# Antibody variants against a ubiquitin Mut7-C domain-containing protein

The target was a ubiquitin Mut7-C domain-containing protein from the Parcubacteria group, possibly a single domain of it.

Target sequence: MEKHIVVKVAGAAEPQETTIHPGTTCRDLLDALGLGRNLLLTNDPTNGAPFGADESLFDKVAEGSKLYAVPPMEVGK

Starting antibody Fv: VH: EVQLVESGGGLVQPGGSLRLSCAASGFTFSNNRMNWVRQAPGKGLEWVANILQDGSETYYVDSVRGRFTISRDNAKNSLYLQMNSLRAEDTAVYYCARYGVTLSPPVLRAIDYWGQGTLVTVSS VL: DIQMTQSPSTLSASVGDRVTITCRASQSVYKALAWYQQKPRKAPKLLIYKASNLQSGVPSRFSGSGSGTEFTLTISSLQPDDFATYYCQQDKNDVWTFGGGTKVEIK

This is the structural model for those sequences.
Amino acid sequence: MEKHIVVKVAGAAEPQETTIHPGTTCRDLLDALGLGRNLLLTNDPTNGAPFGADESLFDKVAEGSKLYAVPPMEVGK
Amino acid sequence: EVQLVESGGGLVQPGGSLRLSCAASGFTFSNNRMNWVRQAPGKGLEWVANILQDGSETYYVDSVRGRFTISRDNAKNSLYLQMNSLRAEDTAVYYCARYGVTLSPPVLRAIDYWGQGTLVTVSS
Amino acid sequence: DIQMTQSPSTLSASVGDRVTITCRASQSVYKALAWYQQKPRKAPKLLIYKASNLQSGVPSRFSGSGSGTEFTLTISSLQPDDFATYYCQQDKNDVWTFGGGTKVEIK
Repeated sequence: MEKHIVVKVAGAAEPQETTIHPGTTCRDLLDALGLGRNLLLTNDPTNGAPFGADESLFDKVAEGSKLYAVPPMEVGK
Repeated sequence: EVQLVESGGGLVQPGGSLRLSCAASGFTFSNNRMNWVRQAPGKGLEWVANILQDGSETYYVDSVRGRFTISRDNAKNSLYLQMNSLRAEDTAVYYCARYGVTLSPPVLRAIDYWGQGTLVTVSS
Repeated sequence: DIQMTQSPSTLSASVGDRVTITCRASQSVYKALAWYQQKPRKAPKLLIYKASNLQSGVPSRFSGSGSGTEFTLTISSLQPDDFATYYCQQDKNDVWTFGGGTKVEIK
């Protein structure tokens, strides 16, 4: 069982396509994409609260969702 | 099969420098965060440093910050540790270690493969 | 840094004994904890990751439990191959630490 999602890293030209499974956390996803764990994942980089580092994503995001990986200092922009 | 082979250890005087290498094979090297872990004779394990898959971020234990530099060359499947200003307390076996991550269940996040180690002895 | 305190430092046991090793973190690491086994003059071997997941090829007599700050490794029935030193390790963020180790010796 899996969902297909897209992750846009702040400053990257193109988003990355990937999959998540039940139990996938933000830490798991950042590690698998080769990103630093200091980044925050959010579904809305302007108004959305970031997901917790050990929060499971599967039930919190829909198939085909776009997530944003942003530095902590850009929160609130 | 995953293999990690360290080299470059030896005897060095305090204040000296050494460069350790780790040759990786049997996996796509650029897919994994890589680590150095050391073990002083008769002592426990101490994590030393890690480096992201693309080399863009590095992290160190406080006791080596500013003296050691972790780096990688993904085209050569190689991990490096440049050790400067060596001290007696840096004497240890240094292990190259792969950090395994999978997204399909079961979701792995751990050091899953280790090299054989290379001995660094710092003494007058 | 997150300190990891492991106890006991040395444990004497017989084949067939149930062995429990504890590891405490100075602050919460959630479930970001691994256990390693090391035999003399050998590299460590991964046993448990994310506090309770058994690595492929590790015998089912090994189990891990805990979250937050307190964790245990249990060997349900000690075998001759299990006399070794065991380390916990936190990997919560980007700076990691090992516990001091627990040497399991034959009684």

All structures and outcomes below were computed predictions, and none was confirmed by experiment.

## The CDR-H3 tip and the light-chain loops

Variant 1 changed H:Ser104 to Thr (H: and L: mark the antibody's heavy and light chains, each numbered sequentially; target residues have no prefix). The predicted verdict was essentially unchanged binding. Either side chain at this CDR-H3 position only grazed His21, so the added methyl group seemed to find little to do. The starting design remained the parent.

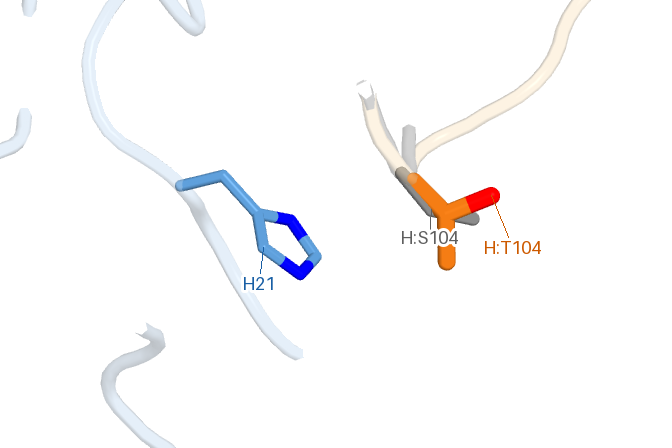
H:Ser104 to Thr beside His21, with the old side chain in gray, the new one in orange and the target in blue. In every panel, a dashed line is a polar contact in that particular model; the text follows the consensus of the predictions, so the two can differ.

Variant 2 changed L:Tyr30 to Trp, L:Asp91 to Leu and L:Asn93 to Ser. Its predicted binding trailed the parent's. In the parent, L:Tyr30 of CDR-L1 rested against Asp54. In CDR-L3, L:Asp91 and L:Asn93 made backbone hydrogen bonds to Arg37, and L:Asn93 also bonded to Arg27. The variant could not be placed reliably, leaving its contacts unknown, though removing an acid near these arginines was a plausible cost.

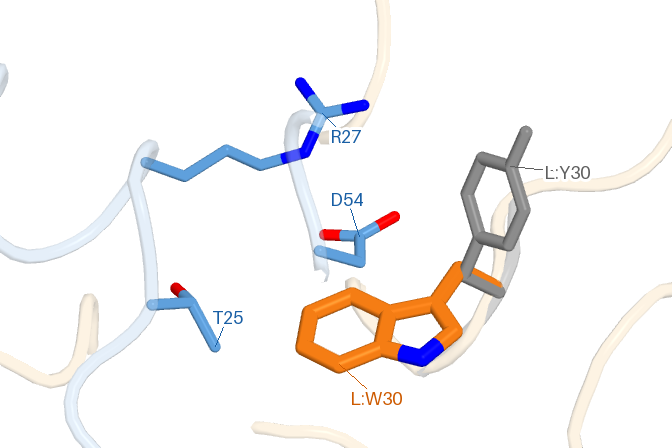
L:Tyr30 to Trp, laid onto the parent's pose, with target Thr25, Arg27 and Asp54.

Variant 3 changed H:Val107 to Leu. Relative to the parent, it was predicted to bind better. Valine at this CDR-H3 position had lain against Asp28 in the target's helix, whereas leucine settled on Gly23 in the preceding loop. Glycine leaves its backbone exposed, and the longer side chain probably reached that surface more easily. This variant became the parent.

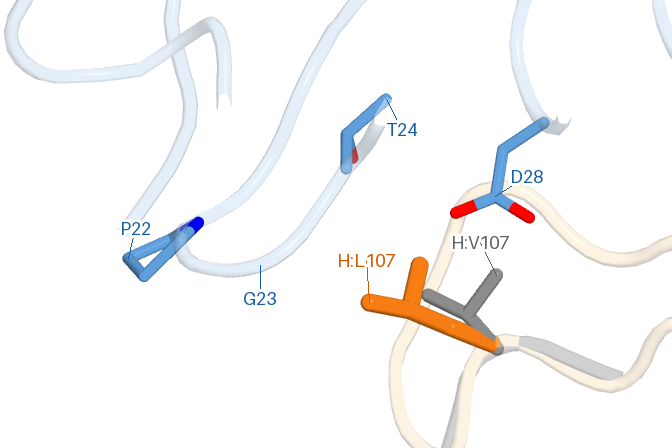
H:Val107 to Leu with target Pro22, Gly23, Thr24 and Asp28.

Variant 4 changed H:Leu103 to Met, H:Leu107 to Ile and L:Asp94 to Ala. The computed verdict was greatly reduced binding. H:Leu103 had nestled against Asp28, Leu29 and Ala32 with a backbone hydrogen bond to His21, while H:Leu107 covered Gly23 and L:Asp94 leaned on Arg37. No dependable pose emerged. Reshaping the leucines may have spoiled the fit of CDR-H3, but the loss of the acid could not be excluded as a cause.

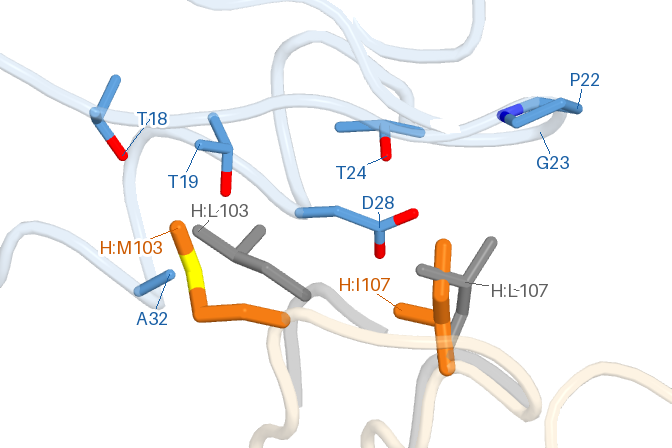
H:Leu103 to Met and H:Leu107 to Ile, with target residues including Thr19, Gly23, Asp28 and Ala32.

## CDR-H2 and the loop around Gly34

Variant 5 changed H:Leu52 to Ala, L:Tyr30 to Phe and L:Asp94 to Glu. Its modelled binding fell short of the parent's. H:Leu52 had brushed Gly34, Leu35 and Gly36, and alanine kept no consistent contact. L:Glu94 gave up the aspartate's packing on Arg37 and only skimmed Asn38, while L:Phe30 stayed against Asp54. New packing appeared elsewhere, on Asp28, Gly36 and Arg37, but H:Tyr99 lost its hydrogen bond to Arg37. The changes at H:52 and L:94 seemed the likelier causes, although neither was isolated.

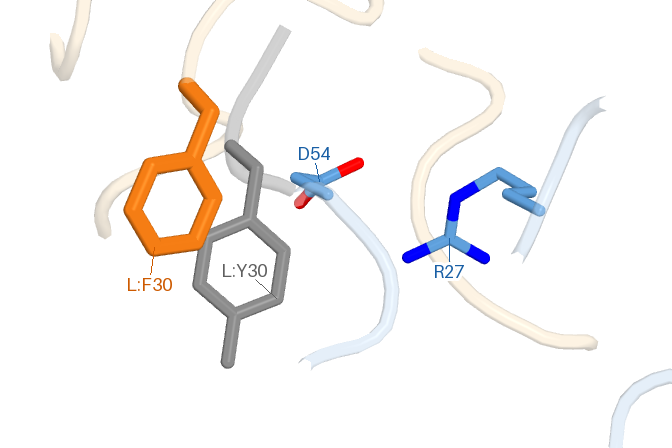
L:Tyr30 to Phe with target Arg27 and Asp54.

Variant 6 changed H:Leu52 to Ile and H:Ser104 to Thr. Compared with the parent, it was expected to bind better. Isoleucine touched Gly34 and Gly36 only lightly, much as leucine had, while threonine now packed against His21, which serine had merely grazed. Threonine alone had made no clear difference in variant 1, suggesting that the gain involved isoleucine or the altered surroundings. Both changes were carried forward.

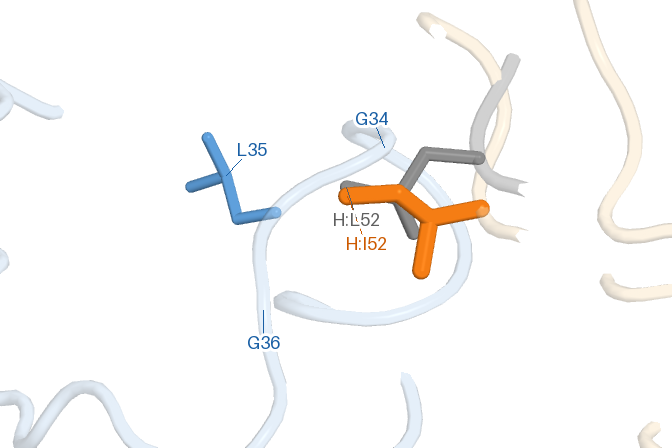
H:Leu52 to Ile with target Gly34, Leu35 and Gly36.

Variant 7 changed H:Gln53 to Arg and H:Glu57 to Asn. The predicted verdict was much weaker binding. H:Gln53 had hydrogen-bonded to the backbone of Asp31 and lain against Gly34, while H:Glu57 had only fringed Gly36 and Asn38. The variant's placement was too uncertain to read contacts from. A neutral amide suits exposed backbone near a helix end, and the longer arginine may have been unable to reproduce that geometry.

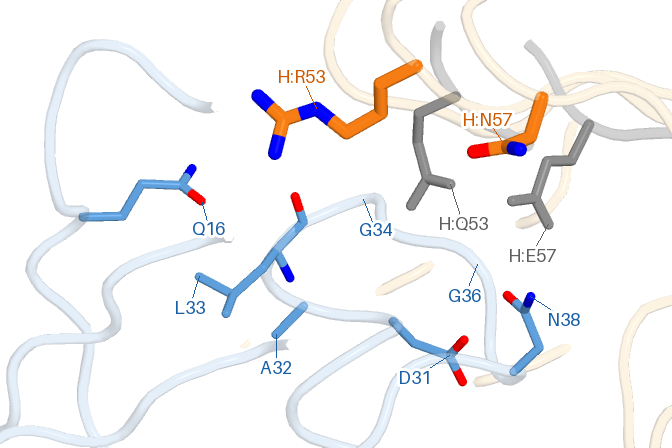
H:Gln53 to Arg and H:Glu57 to Asn, with target residues including Asp31, Gly34, Gly36 and Asn38.

## The helix from Arg27 to Ala32

Variant 8 changed H:Leu107 to Val, H:Arg109 to Ser and L:Trp96 to Tyr. Its computed binding lagged far behind the parent's. H:Arg109 in CDR-H3 had packed against Arg27 and Asp28 and formed a salt bridge with Asp28, while holding its positive charge near Arg27 and Arg37. Serine kept only a hydrogen bond to Asp28. Valine loosened the contact with Gly23, and either ring at L:96 scarcely reached Arg37. The packing of H:Thr104 on His21 and the backbone bond from L:Lys92 to Arg37 also disappeared, despite gains elsewhere. Undoing the change from variant 3 probably explained part of the decline.

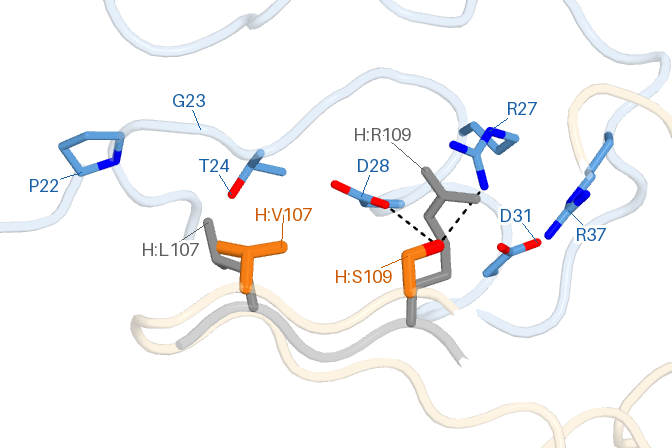
H:Arg109 to Ser and H:Leu107 to Val, with target residues including Gly23, Arg27, Asp28 and Arg37.

Variant 9 changed H:Arg109 to Ala, L:Tyr30 to Phe and L:Ala32 to Tyr. Relative to the parent, it was predicted to bind more strongly. Alanine at H:109 gave up the salt bridge with Asp28 but removed a positive charge from beside the target's arginines. At L:32 in CDR-L1, where alanine had made no lasting contact, tyrosine hydrogen-bonded to Thr25 and Asp54 and packed against Arg27 and Asp54. L:Phe30 retained its contact with Asp54.

Arg27 also gained a hydrogen bond from H:Tyr99, plus a salt bridge and a backbone bond from L:Asp91, although H:Leu103 slipped off Asp28. A reasonable reading was that the small H:109 and the new aromatic ring together gave Arg27 a more welcoming site, but their contributions were not separated. All three changes entered the parent.

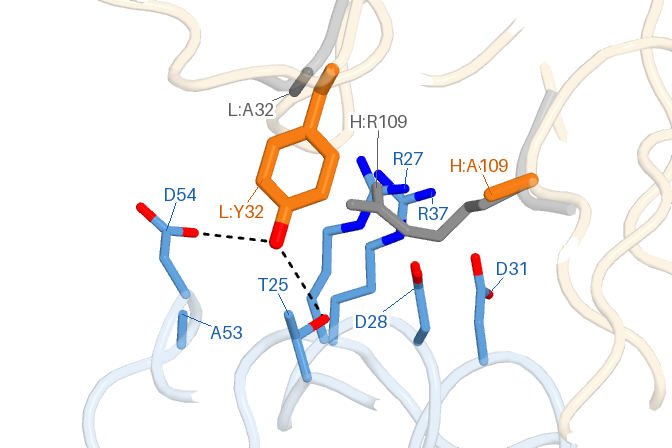
H:Arg109 to Ala and L:Ala32 to Tyr, with target residues including Thr25, Arg27, Asp28, Arg37 and Asp54.

Variant 10 changed H:Leu103 to Arg, H:Leu107 to Ala and L:Lys92 to Arg. The modelled verdict was sharply reduced binding. H:Arg103 found hydrogen bonds to Thr18 and the Thr19 backbone and still met Ala32, but it abandoned Leu29 and His21. H:Ala107 no longer covered Gly23, and L:Arg92 kept the backbone bond to Arg27 while losing that to Arg37. H:Arg33 also lost its salt bridge with Asp31, and H:Val101 came away from Asp28 and Ala32. The new polar contacts apparently could not replace a close fit along the helix.

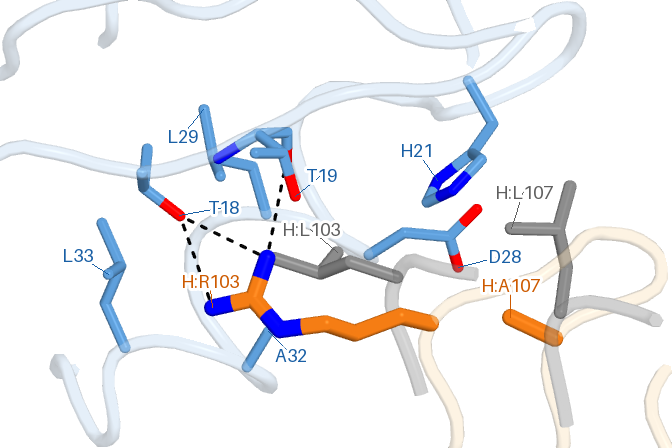
H:Leu103 to Arg and H:Leu107 to Ala, with target residues including Thr18, Thr19, His21, Leu29 and Ala32.

## CDR-H2 and the partners of Arg27 and Arg37

Variant 11 changed H:Ile52 back to Leu. Its predicted binding trailed that of the parent. Leucine packed against Leu35 and Gly36, where isoleucine had only brushed the loop, yet the salt bridge from H:Arg33 to Asp31 and the contact of H:Val101 with Asp28 were lost. This single change isolated a preference for isoleucine. Its benefit seemed indirect, perhaps because a side chain branched near the backbone let neighbouring residues sit better on the helix.

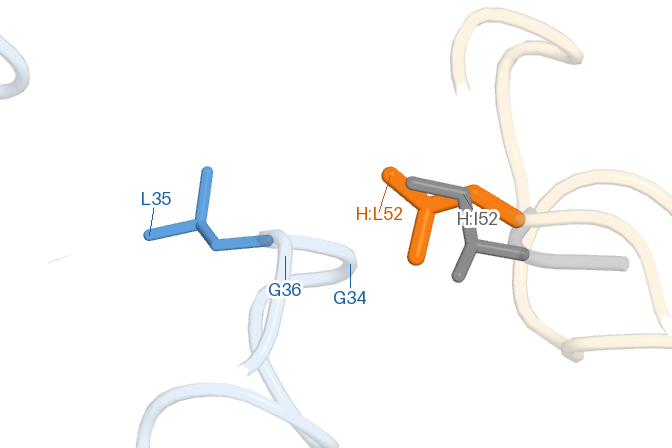
H:Ile52 to Leu with target Gly34, Leu35 and Gly36.

Variant 12 changed H:Tyr99 to Ile and L:Tyr32 to Ile. Against the parent, it was expected to bind far worse. H:Tyr99 had hydrogen-bonded to Arg27 and Arg37, and L:Tyr32 had bonded to Thr25 and Asp54 while lying against Arg27. No trustworthy arrangement was found for the variant. Isoleucine has neither a hydroxyl nor a flat ring, so it probably could not sustain this polar network, though either replacement might have dominated.

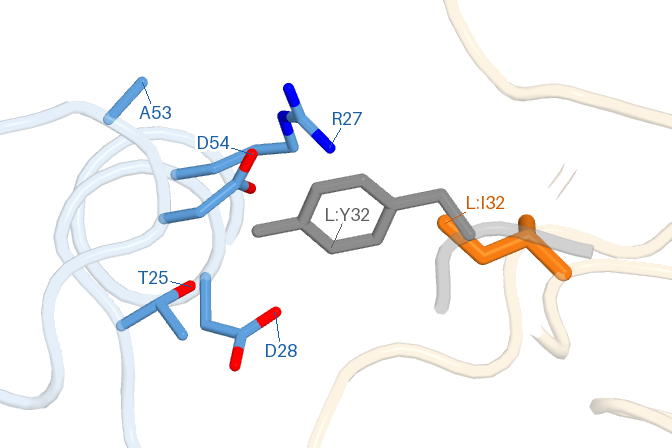
L:Tyr32 to Ile with target Thr25, Arg27, Asp28, Ala53 and Asp54.

Variant 13 changed H:Glu57 to Phe and L:Lys92 to Gln. The computed verdict was a large drop in binding. Phenylalanine pressed against Gly36 and Asn38, which glutamate had hardly reached. However, L:Gln92 lost the backbone hydrogen bonds to Arg27 and Arg37, and L:Tyr32 lost its bond to Asp54. Glutamine can make the same backbone bonds as lysine, so their loss suggested a shift in CDR-L3 or in the overall docking, which either change could have caused.

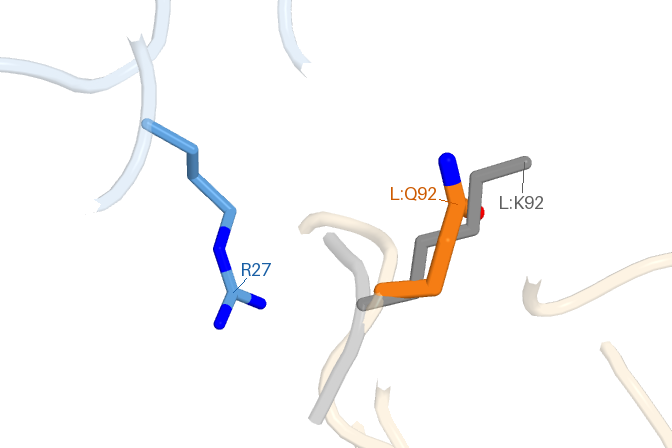
L:Lys92 to Gln beside target Arg27.

## The helix face and its flanking loops

Variant 14 changed H:Val101 to Met and L:Asn93 to Val. Its modelled binding fell far below the parent's. Methionine touched the same residues as valine had: Asp28, Asp31 and Ala32. L:Val93 lost the backbone bond to Arg37, H:Tyr99 let go of Arg27 and Arg37, and L:Tyr32 exchanged its hydrogen bond to Asp54 for one to Asp28. A new salt bridge from L:Lys92 to Asp54 did not compensate. Extra bulk against the helix, or an altered CDR-L3 shape, may have displaced the network around the arginines.

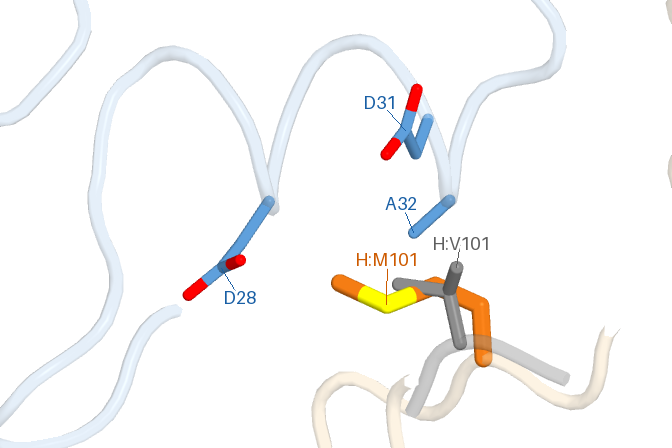
H:Val101 to Met with target Asp28, Asp31 and Ala32.

Variant 15 changed H:Leu103 to Met, H:Ala109 to Ser and L:Asp91 to Gln. Relative to the parent, it was predicted to bind much more weakly. Methionine kept the contacts with His21 and Ala32 but left Leu29. L:Gln91 preserved the backbone bonds but, being neutral, lost the salt bridge with Arg27. H:Ser109 added a hydrogen bond to Arg27, and new packing formed on Asp31 and Arg37, while H:Val101 left Asp28 and L:Lys92 lost its bond to Arg37. The missing charge pair and poorer hydrophobic fit were both plausible causes.

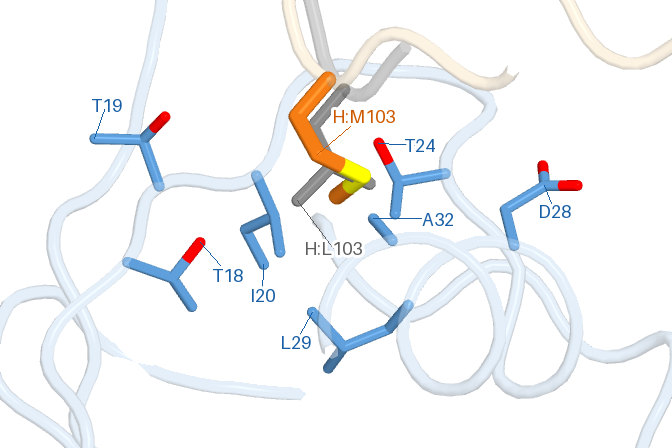
H:Leu103 to Met, with target residues including Ile20, Asp28, Leu29 and Ala32.

Variant 16 changed H:Gln53 to Phe, H:Glu57 to Arg and H:Leu107 to Lys. The predicted verdict was greatly reduced binding. Phenylalanine spread over Ala32, Leu33 and Gly34 but could not hydrogen-bond to the Asp31 backbone. H:Arg57 only skimmed Asn38, and lysine replaced leucine's packing on Gly23 with glancing contacts. Although Arg37 gained contacts, H:Arg33 lost its salt bridge with Asp31, and H:Val101 lifted from Asp28 and Ala32. As in variant 10, the heavy chain seemed to sit less well on the helix.

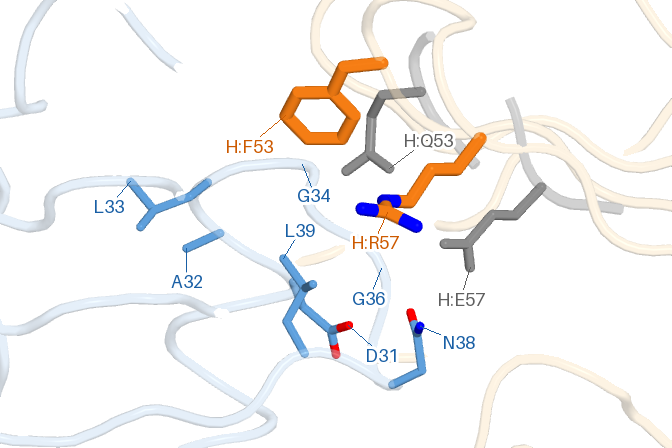
H:Gln53 to Phe and H:Glu57 to Arg, with target residues including Asp31, Ala32, Leu33, Gly34 and Asn38.

## The whole interface

The best design was variant 9, predicted to bind far better than the start. It differed from the start at H:Ile52, H:Thr104, H:Leu107, H:Ala109, L:Phe30 and L:Tyr32, and its interface was modelled with confidence.

Final sequence: VH: EVQLVESGGGLVQPGGSLRLSCAASGFTFSNNRMNWVRQAPGKGLEWVANIIQDGSETYYVDSVRGRFTISRDNAKNSLYLQMNSLRAEDTAVYYCARYGVTLTPPLLAAIDYWGQGTLVTVSS VL: DIQMTQSPSTLSASVGDRVTITCRASQSVFKYLAWYQQKPRKAPKLLIYKASNLQSGVPSRFSGSGSGTEFTLTISSLQPDDFATYYCQQDKNDVWTFGGGTKVEIK

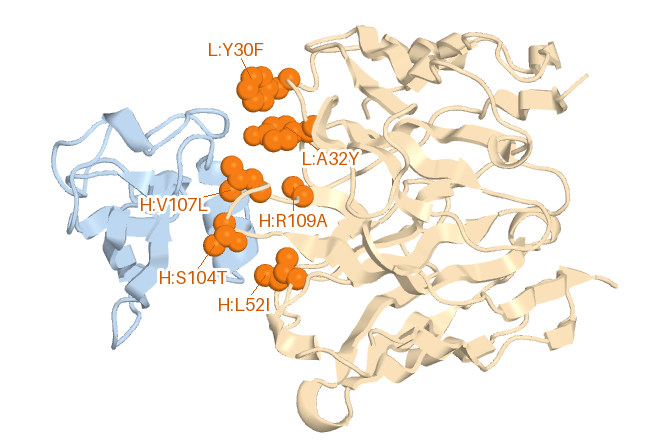
The final complex, with the target in pale blue, the antibody in pale orange and the side chains that differ from the start as orange spheres.

The predictions favored a binder that surrounded Arg27 and Arg37 with tyrosines, an acid and backbone hydrogen bonds. H:Tyr99, L:Tyr32, L:Asp91 and the backbone from L:91 to L:93 filled these roles, alongside a small, uncharged H:Ala109. L:Tyr32 also reached Thr25 and joined L:Phe30 against Asp54. Positive charges found partners at the helix's acids, with H:Arg33 facing Asp31 and L:Lys50 facing Asp28.

Along the helix and its flanking loops, the predictions favored branched aliphatic side chains: H:Val101 on the helix face, H:Leu103 against Leu29 and Ala32, H:Leu107 over Gly23 and H:Ile52 beside Gly34 and Gly36. H:Thr104 and H:Pro105 covered His21, and the amide of H:Gln53 held the Asp31 backbone. Only the preferences at H:52 and H:107 were isolated by single changes.

The predictions disfavored combinations that put long or charged side chains at H:101, H:103 or H:107, replaced H:Gln53, removed the tyrosines at H:99 and L:32, or altered L:91 to L:93. Extra local contact repeatedly failed to help when it came with the loss of established bonds to Arg27, Asp31 or Arg37.